Researcher: How does a small protein grip a surface where exposed aromatic rings lie among charged side chains and polar backbone groups? The target is a GNAT family acetyltransferase from Eubacteriales, and the binder is a helical minibinder of 65 residues.

Target sequence: MVERIDLFHLPFYKKEVFTGSDRGLRFWIGRAEIPGGAEEAPAETVLRVIVWPEPFALKHTEDEKKKSREFPFSEEGLDQAYDWIMGDGRNLILQ

Starting binder: SEEELRREQFDESLRNLRAFRRFIAEEARDPGTRRELRRQFRRMLRRLRRRFGGNPEYLRELRRF

Modelled complex:
Amino acid sequence: MVERIDLFHLPFYKKEVFTGSDRGLRFWIGRAEIPGGAEEAPAETVLRVIVWPEPFALKHTEDEKKKSREFPFSEEGLDQAYDWIMGDGRNLILQ
Amino acid sequence: SEEELRREQFDESLRNLRAFRRFIAEEARDPGTRRELRRQFRRMLRRLRRRFGGNPEYLRELRRF
Repeated sequence: MVERIDLFHLPFYKKEVFTGSDRGLRFWIGRAEIPGGAEEAPAETVLRVIVWPEPFALKHTEDEKKKSREFPFSEEGLDQAYDWIMGDGRNLILQ
Repeated sequence: SEEELRREQFDESLRNLRAFRRFIAEEARDPGTRRELRRQFRRMLRRLRRRFGGNPEYLRELRRF
């Protein structure tokens, strides 16, 4: 079972991604940019989580089987991402 | 198959280990912080050896770290 501590801390995600598997669920956590509202507005950095069912890698899984959600790029956002992966995100995929 | 799924889980774990090693080498500037993170890396490696070390091929790959 994946624990919160296994996901490291926010500084890791400035340049790296994490992929994991837990009891039929696969997930990816990475840095992403959300476009600003206005044409000249800067993009905002977030944590993006993608979840999908085993067994295939993200790249080889059909888009219809994937769910994603963004969280603030912060330690709190990473905690929220973990809770979502192990809770509602998991339920969207496996139930 | 179960063996194919197990192999993928192992490869996934190795990718995370390599990413963490890269993070330590490139981003952790403070010597005390680097030492603590290297200790965490060794704990992760020990956990993986316990989880996957029953397979001789996986154990060989883990020993390269």

Modeller: It has to cover the rings without leaving polar groups buried and unpaired. The structures and outcomes here are computed predictions, plausible but unconfirmed by measurement. Each design mutates the parent, the best binder so far, and is compared with it.

Researcher: In the binder's first helix, F23 rests against target P11 and F12. What does F23I do?

Modeller: It is computed to be neutral, so the parent stays. Isoleucine keeps target F12 and trades P11 for K15, which suggests that a ring is not essential here.

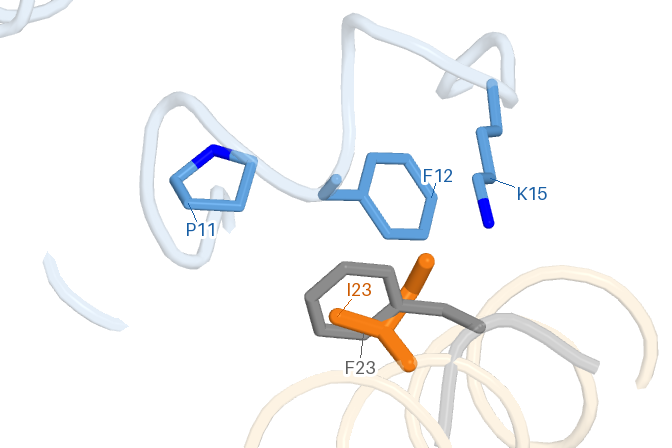
F23I near target P11, F12 and K15, with the old side chain gray, the new one orange and target residues blue. Here and below, any dashes link polar atoms that lie close in one sampled model; the text counts only contacts that most of the models share.

Researcher: Binder N16 lies against target F18 and hydrogen-bonds to the T19 backbone, while binder A19 touches target F12 and E16. What about N16D+A19G?

Modeller: The pair is computed to be strongly unfavorable, and no reliable bound arrangement emerges. Aspartate lacks the amide's hydrogen-bond donor and glycine may loosen the helix, so either could be responsible.

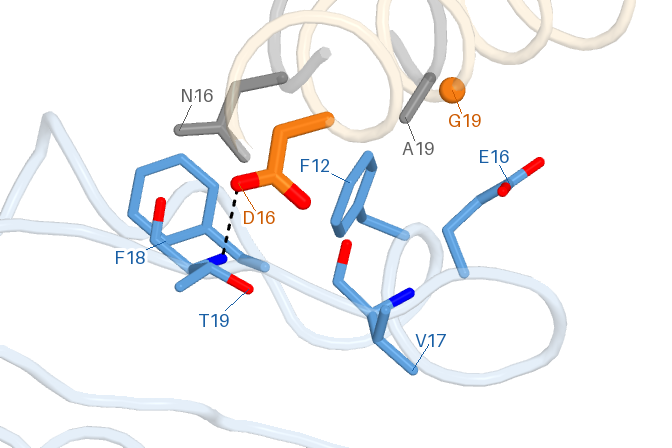
N16D+A19G with target F12, E16, F18 and T19.

Researcher: And L5K+E27F? Binder L5 touches target E54, and binder E27 forms a salt bridge with target K15.

Modeller: That is computed to be unfavorable. Lysine pairs with target E54, but phenylalanine only grazes target P11. The new salt bridge may not repay the lost one.

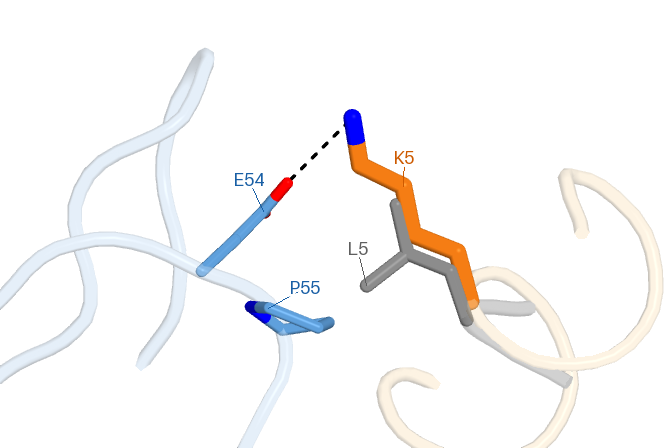
L5K beside target E54 and P55.

Researcher: Binder R22 pairs with target E16. How does R22Q fare?

Modeller: The computed effect is unfavorable. Glutamine finds no lasting partner, though the missing salt bridge may not be the whole explanation.

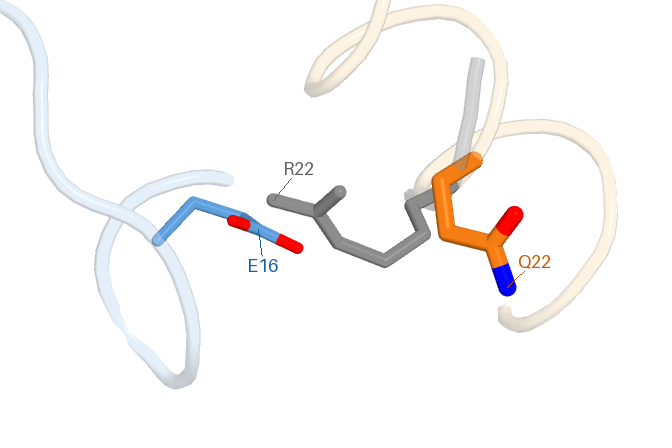
R22Q beside target E16.

Researcher: What of L5P+M44L? Binder L5 meets target E54, and M44, in the binder's second helix, meets target F8.

Modeller: Together they are computed to be neutral, and neither is kept. Proline loses its hold on the target, leucine retains target F8, and binder Q9 and Q40 gain hydrogen bonds to target E54 and the I5 backbone, respectively. Gains and losses may cancel.

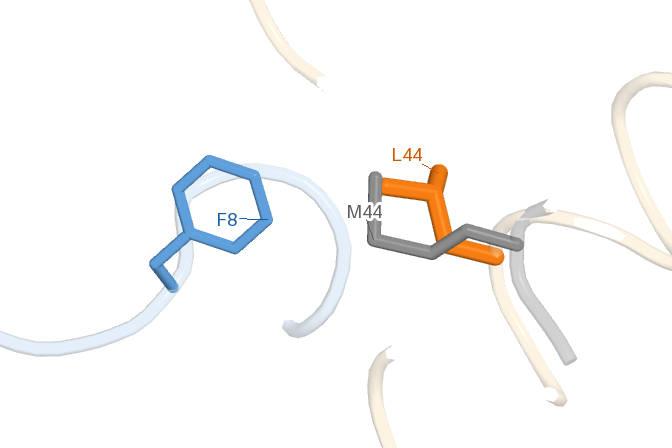
M44L beside target F8.

Researcher: Binder F23 covers target P11 and F12, and binder R47 pairs with target D6. What happens with F23H+R47K?

Modeller: This design is computed to be favorable and becomes the parent. Histidine preserves the ring's contacts, while lysine bridges to both E3 and D6 of the target. Fuller pairing with that acidic patch may help, but neither mutation is tested alone.

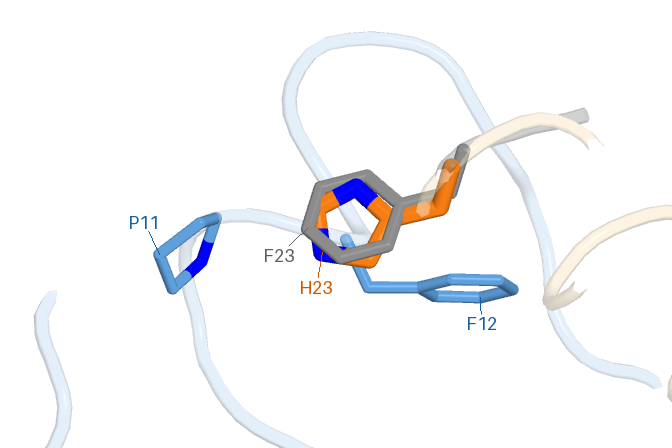
F23H against target P11 and F12.

Researcher: Binder E12 touches target T19 and G20, hydrogen-bonds to S21 and pairs with R26. What does E12D do?

Modeller: It is computed to be favorable and is carried forward. Aspartate keeps target T19 and R26 but gives up G20 and S21. Elsewhere, binder M44 reaches target D6, and binder R15 no longer sits near target R26. Relief of that repulsion may outweigh the lost hydrogen bonds.

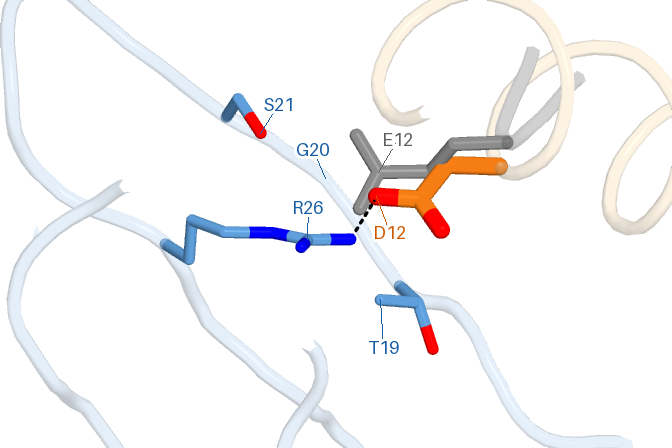
E12D with target T19, G20, S21 and R26.

Researcher: Consider N16Q+R43L. Binder N16 holds target F18 and the T19 backbone, and binder R43 leans on target I5.

Modeller: The computed result is strongly unfavorable. Glutamine keeps those contacts and even adds others, with target F12 and the T19 side chain. However, leucine scarcely reaches target I5, and binder D12 loses its salt bridge to target R26. The longer amide may displace its neighbors, though R43L could also be responsible.

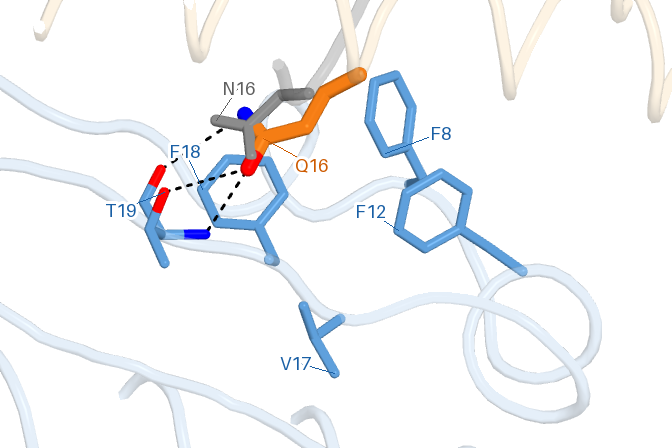
N16Q among target F12, F18 and T19.

Researcher: Binder F20 sits against target F8 and F12. What about F20M?

Modeller: Methionine is computed to be favorable and joins the parent. It touches the same rings, while binder K47 gains packing against target D6 and a hydrogen bond to the M1 backbone. Binder Q40 loses its bond to target I5. A flexible chain may fit these rings more easily than another rigid ring does.

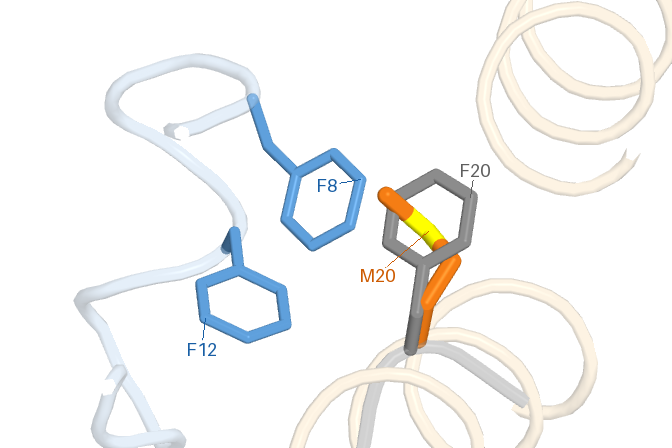
F20M against target F8 and F12.

Researcher: Binder Q9 touches target S21 and hydrogen-bonds to E54. How does Q9D compare?

Modeller: It is computed to be unfavorable. Aspartate only brushes target S21 and loses the hydrogen bond, probably because it is shorter and offers no donor to an acidic partner.

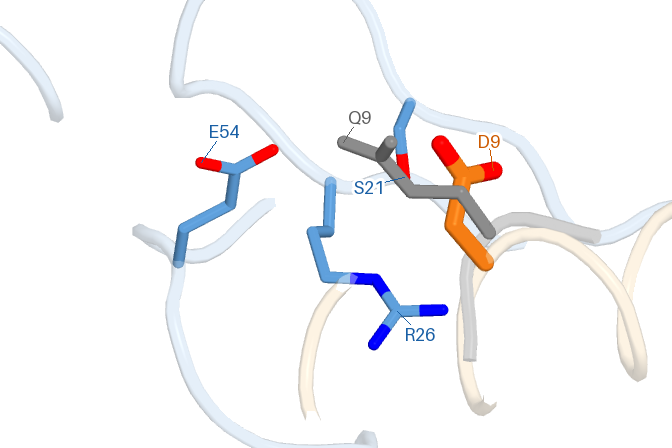
Q9D with target S21, R26 and E54.

Researcher: E26R reverses a binder charge that pairs with target K15. What follows?

Modeller: The reversal is computed to be neutral and is not kept. Arginine lies against target K15 and E16 and pairs with the latter, apparently exchanging one salt bridge for a comparable one.

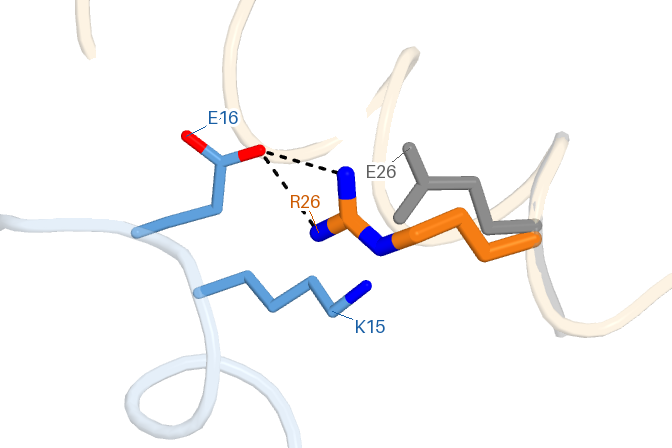
E26R beside target K15 and E16.

Researcher: And E8D+M44L? Binder E8 pairs with target R26, and binder M44 touches target D6 and F8.

Modeller: Computed to be favorable, this design becomes the parent. Aspartate keeps its salt bridge, and leucine keeps only target D6. Binder M20 now reaches target F18, binder I24 meets target F8, and binder H23 hydrogen-bonds to target H9, though binder E26 loses target K15. The shorter side chains may let the helices settle closer, but the credit cannot be divided.

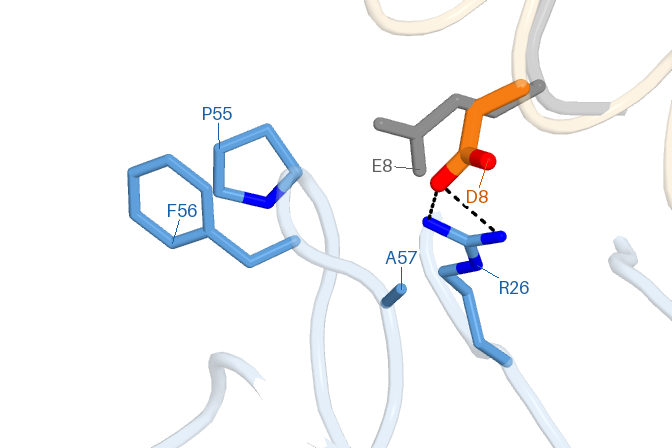
E8D with target R26, P55, F56 and A57.

Researcher: Binder H23 bonds to target H9 and covers P11 and F12. Binder R43 pairs with target E3 and D6 and touches I5. What does H23T+R43E do?

Modeller: The combination is computed to be unfavorable. Threonine keeps the packing without the hydrogen bond, and glutamate makes no lasting contact. Both the lost bond and an acid facing an acidic patch are plausible costs.

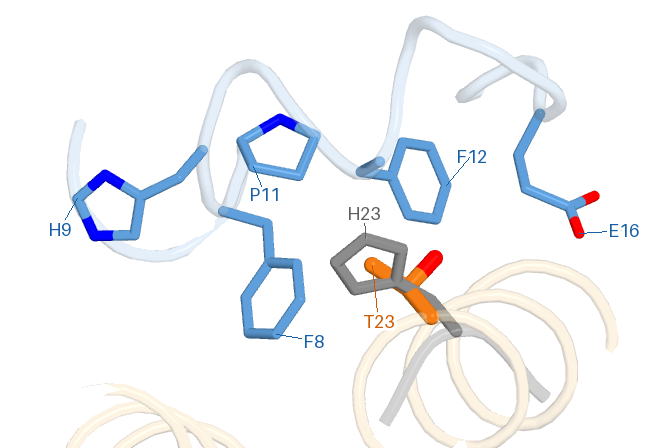
H23T near target H9, P11 and F12.

Researcher: What about N16R alone, replacing the asparagine that meets target F18 and the T19 backbone?

Modeller: That is computed to be strongly unfavorable, with no dependable placement of the binder. Arginine is probably too long for this spot against the target's strand.

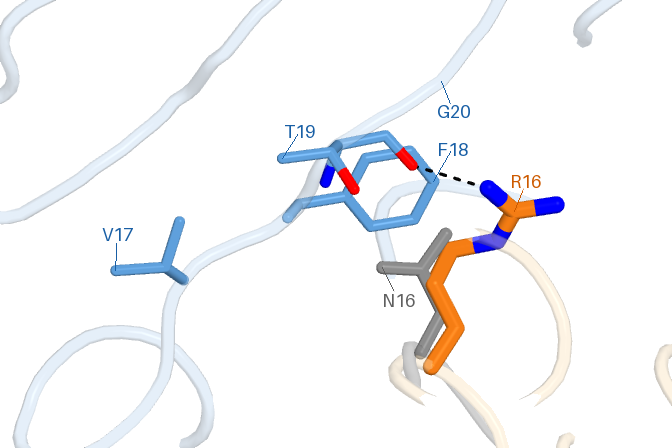
N16R with target V17, F18, T19 and G20.

Researcher: And N16W, starting from those same contacts?

Modeller: Tryptophan, too, is computed to be strongly unfavorable. It touches target D6, L7, F12 and F18 and bonds to the backbone of D6 instead of T19. Binder M20 loses target F12 and F18, so the large ring seems to gain contacts at its neighbor's expense.

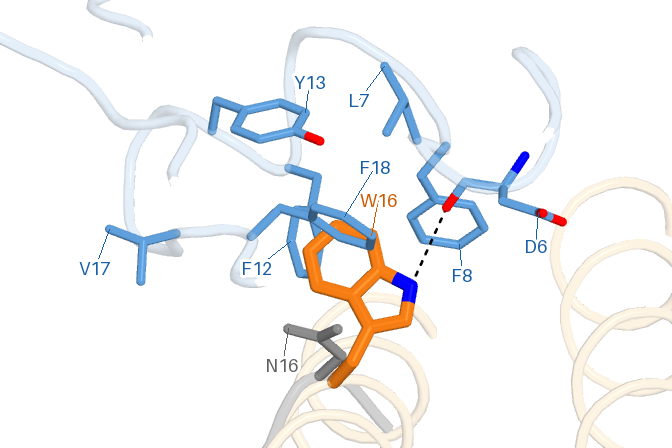
N16W among target D6, L7, F12 and F18.

Researcher: Binder R22 still pairs with target E16. How does R22V fare?

Modeller: Its computed effect is neutral, and the parent stays. Valine hardly reaches target E16, so the salt bridge appears dispensable in this parent. The contacts do not explain why glutamine fares worse in the starting binder.

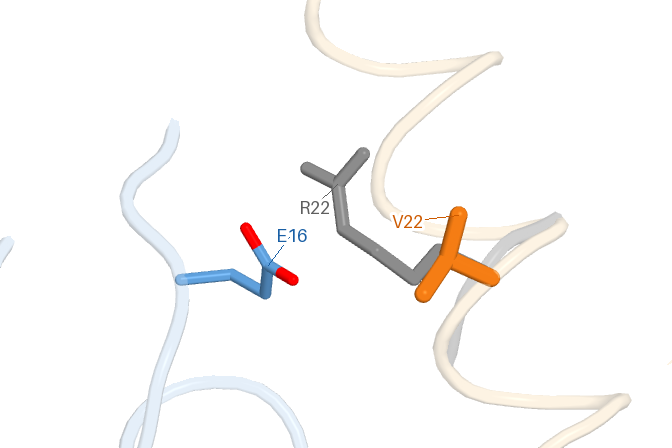
R22V beside target E16.

Researcher: Binder A19 nestles against target F12 and E16. What does A19V do?

Modeller: It is computed to be unfavorable. Valine keeps both partners, and binder R15 and Q40 gain hydrogen bonds. But binder H23 loses its bond to target H9, and binder L37 and Q40 lose packing against target H9 and F8, respectively. The added bulk may wedge the surfaces apart.

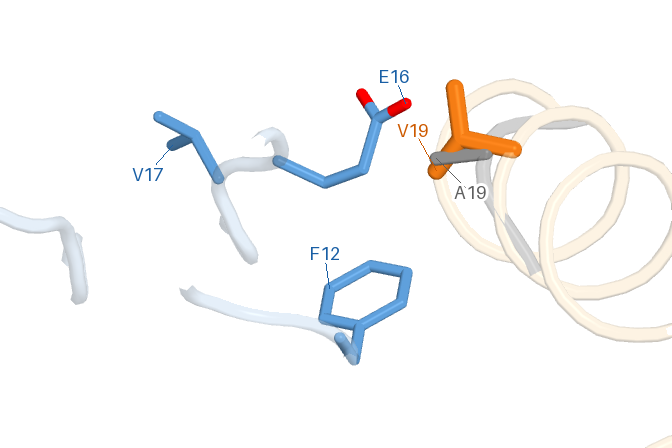
A19V against target F12, E16 and V17.

Researcher: Take N16M+K47E. Binder N16 meets target F18 and the T19 backbone, while binder K47 pairs with target E3 and D6 and bonds to the M1 backbone.

Modeller: This design is computed to be strongly unfavorable. Methionine keeps target F18 without the backbone bond, and glutamate has no stable partner. The binder shifts, its D8 reaching target A57 while its L5 and Q9 leave target E54. The lost amide and the reversed charge may both contribute.

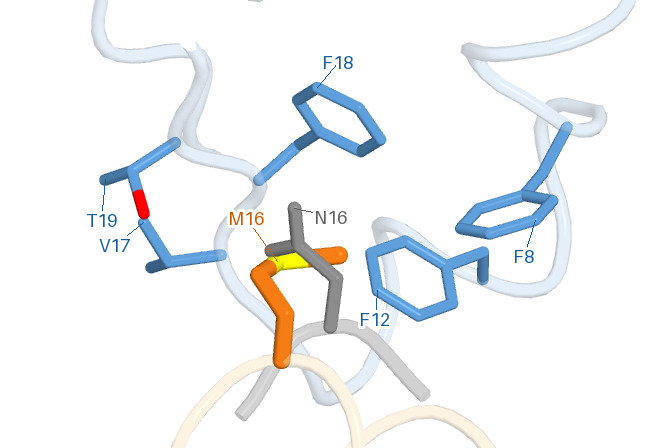
N16M with target F12, F18 and T19.

Researcher: Which design is best overall?

Modeller: The one carrying E8D+E12D+F20M+F23H+M44L+R47K. It is computed to be far more favorable than the start, with a confidently predicted interface.

Its sequence: SEEELRRDQFDDSLRNLRAMRRHIAEEARDPGTRRELRRQFRRLLRKLRRRFGGNPEYLRELRRF

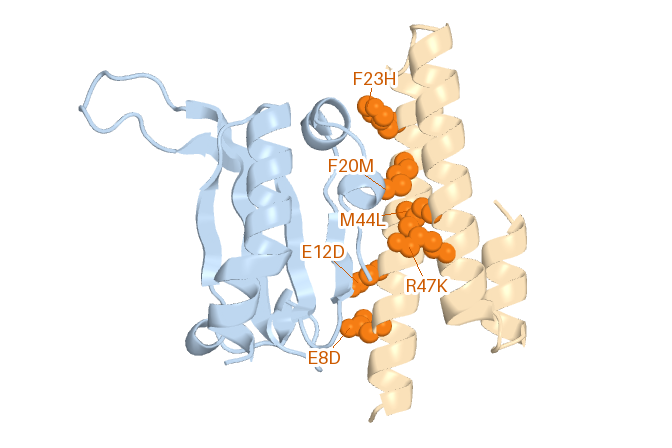
The whole final complex, with the target pale blue, the binder pale orange and side chains that differ from the start as orange spheres.

Researcher: What does this target want from a binder?

Modeller: The predictions favor a closely fitted center: asparagine at binder position 16 to bond with the target T19 backbone, a small alanine at 19, and a flexible methionine at 20 against target F8, F12 and F18. Binder H23 adds a hydrogen bond to target H9, while binder I24, L37, Q40 and L44 extend the packing.

Around that center, they favor complementary polar groups: short acids at binder 8 and 12 for target R26, glutamine at binder 9 for target E54, an acid at binder 27 for target K15, and bases at binder 43 and 47 for target E3 and D6. The evidence at binder 8, 27, 43, 44 and 47 comes only from paired mutations.

They disfavor replacing binder N16, adding bulk at 19, placing aspartate at 9 and, less certainly, turning acids toward the target's acidic patch. Extra contacts alone are a poor guide, because a side chain can gain them while its neighbors lose theirs.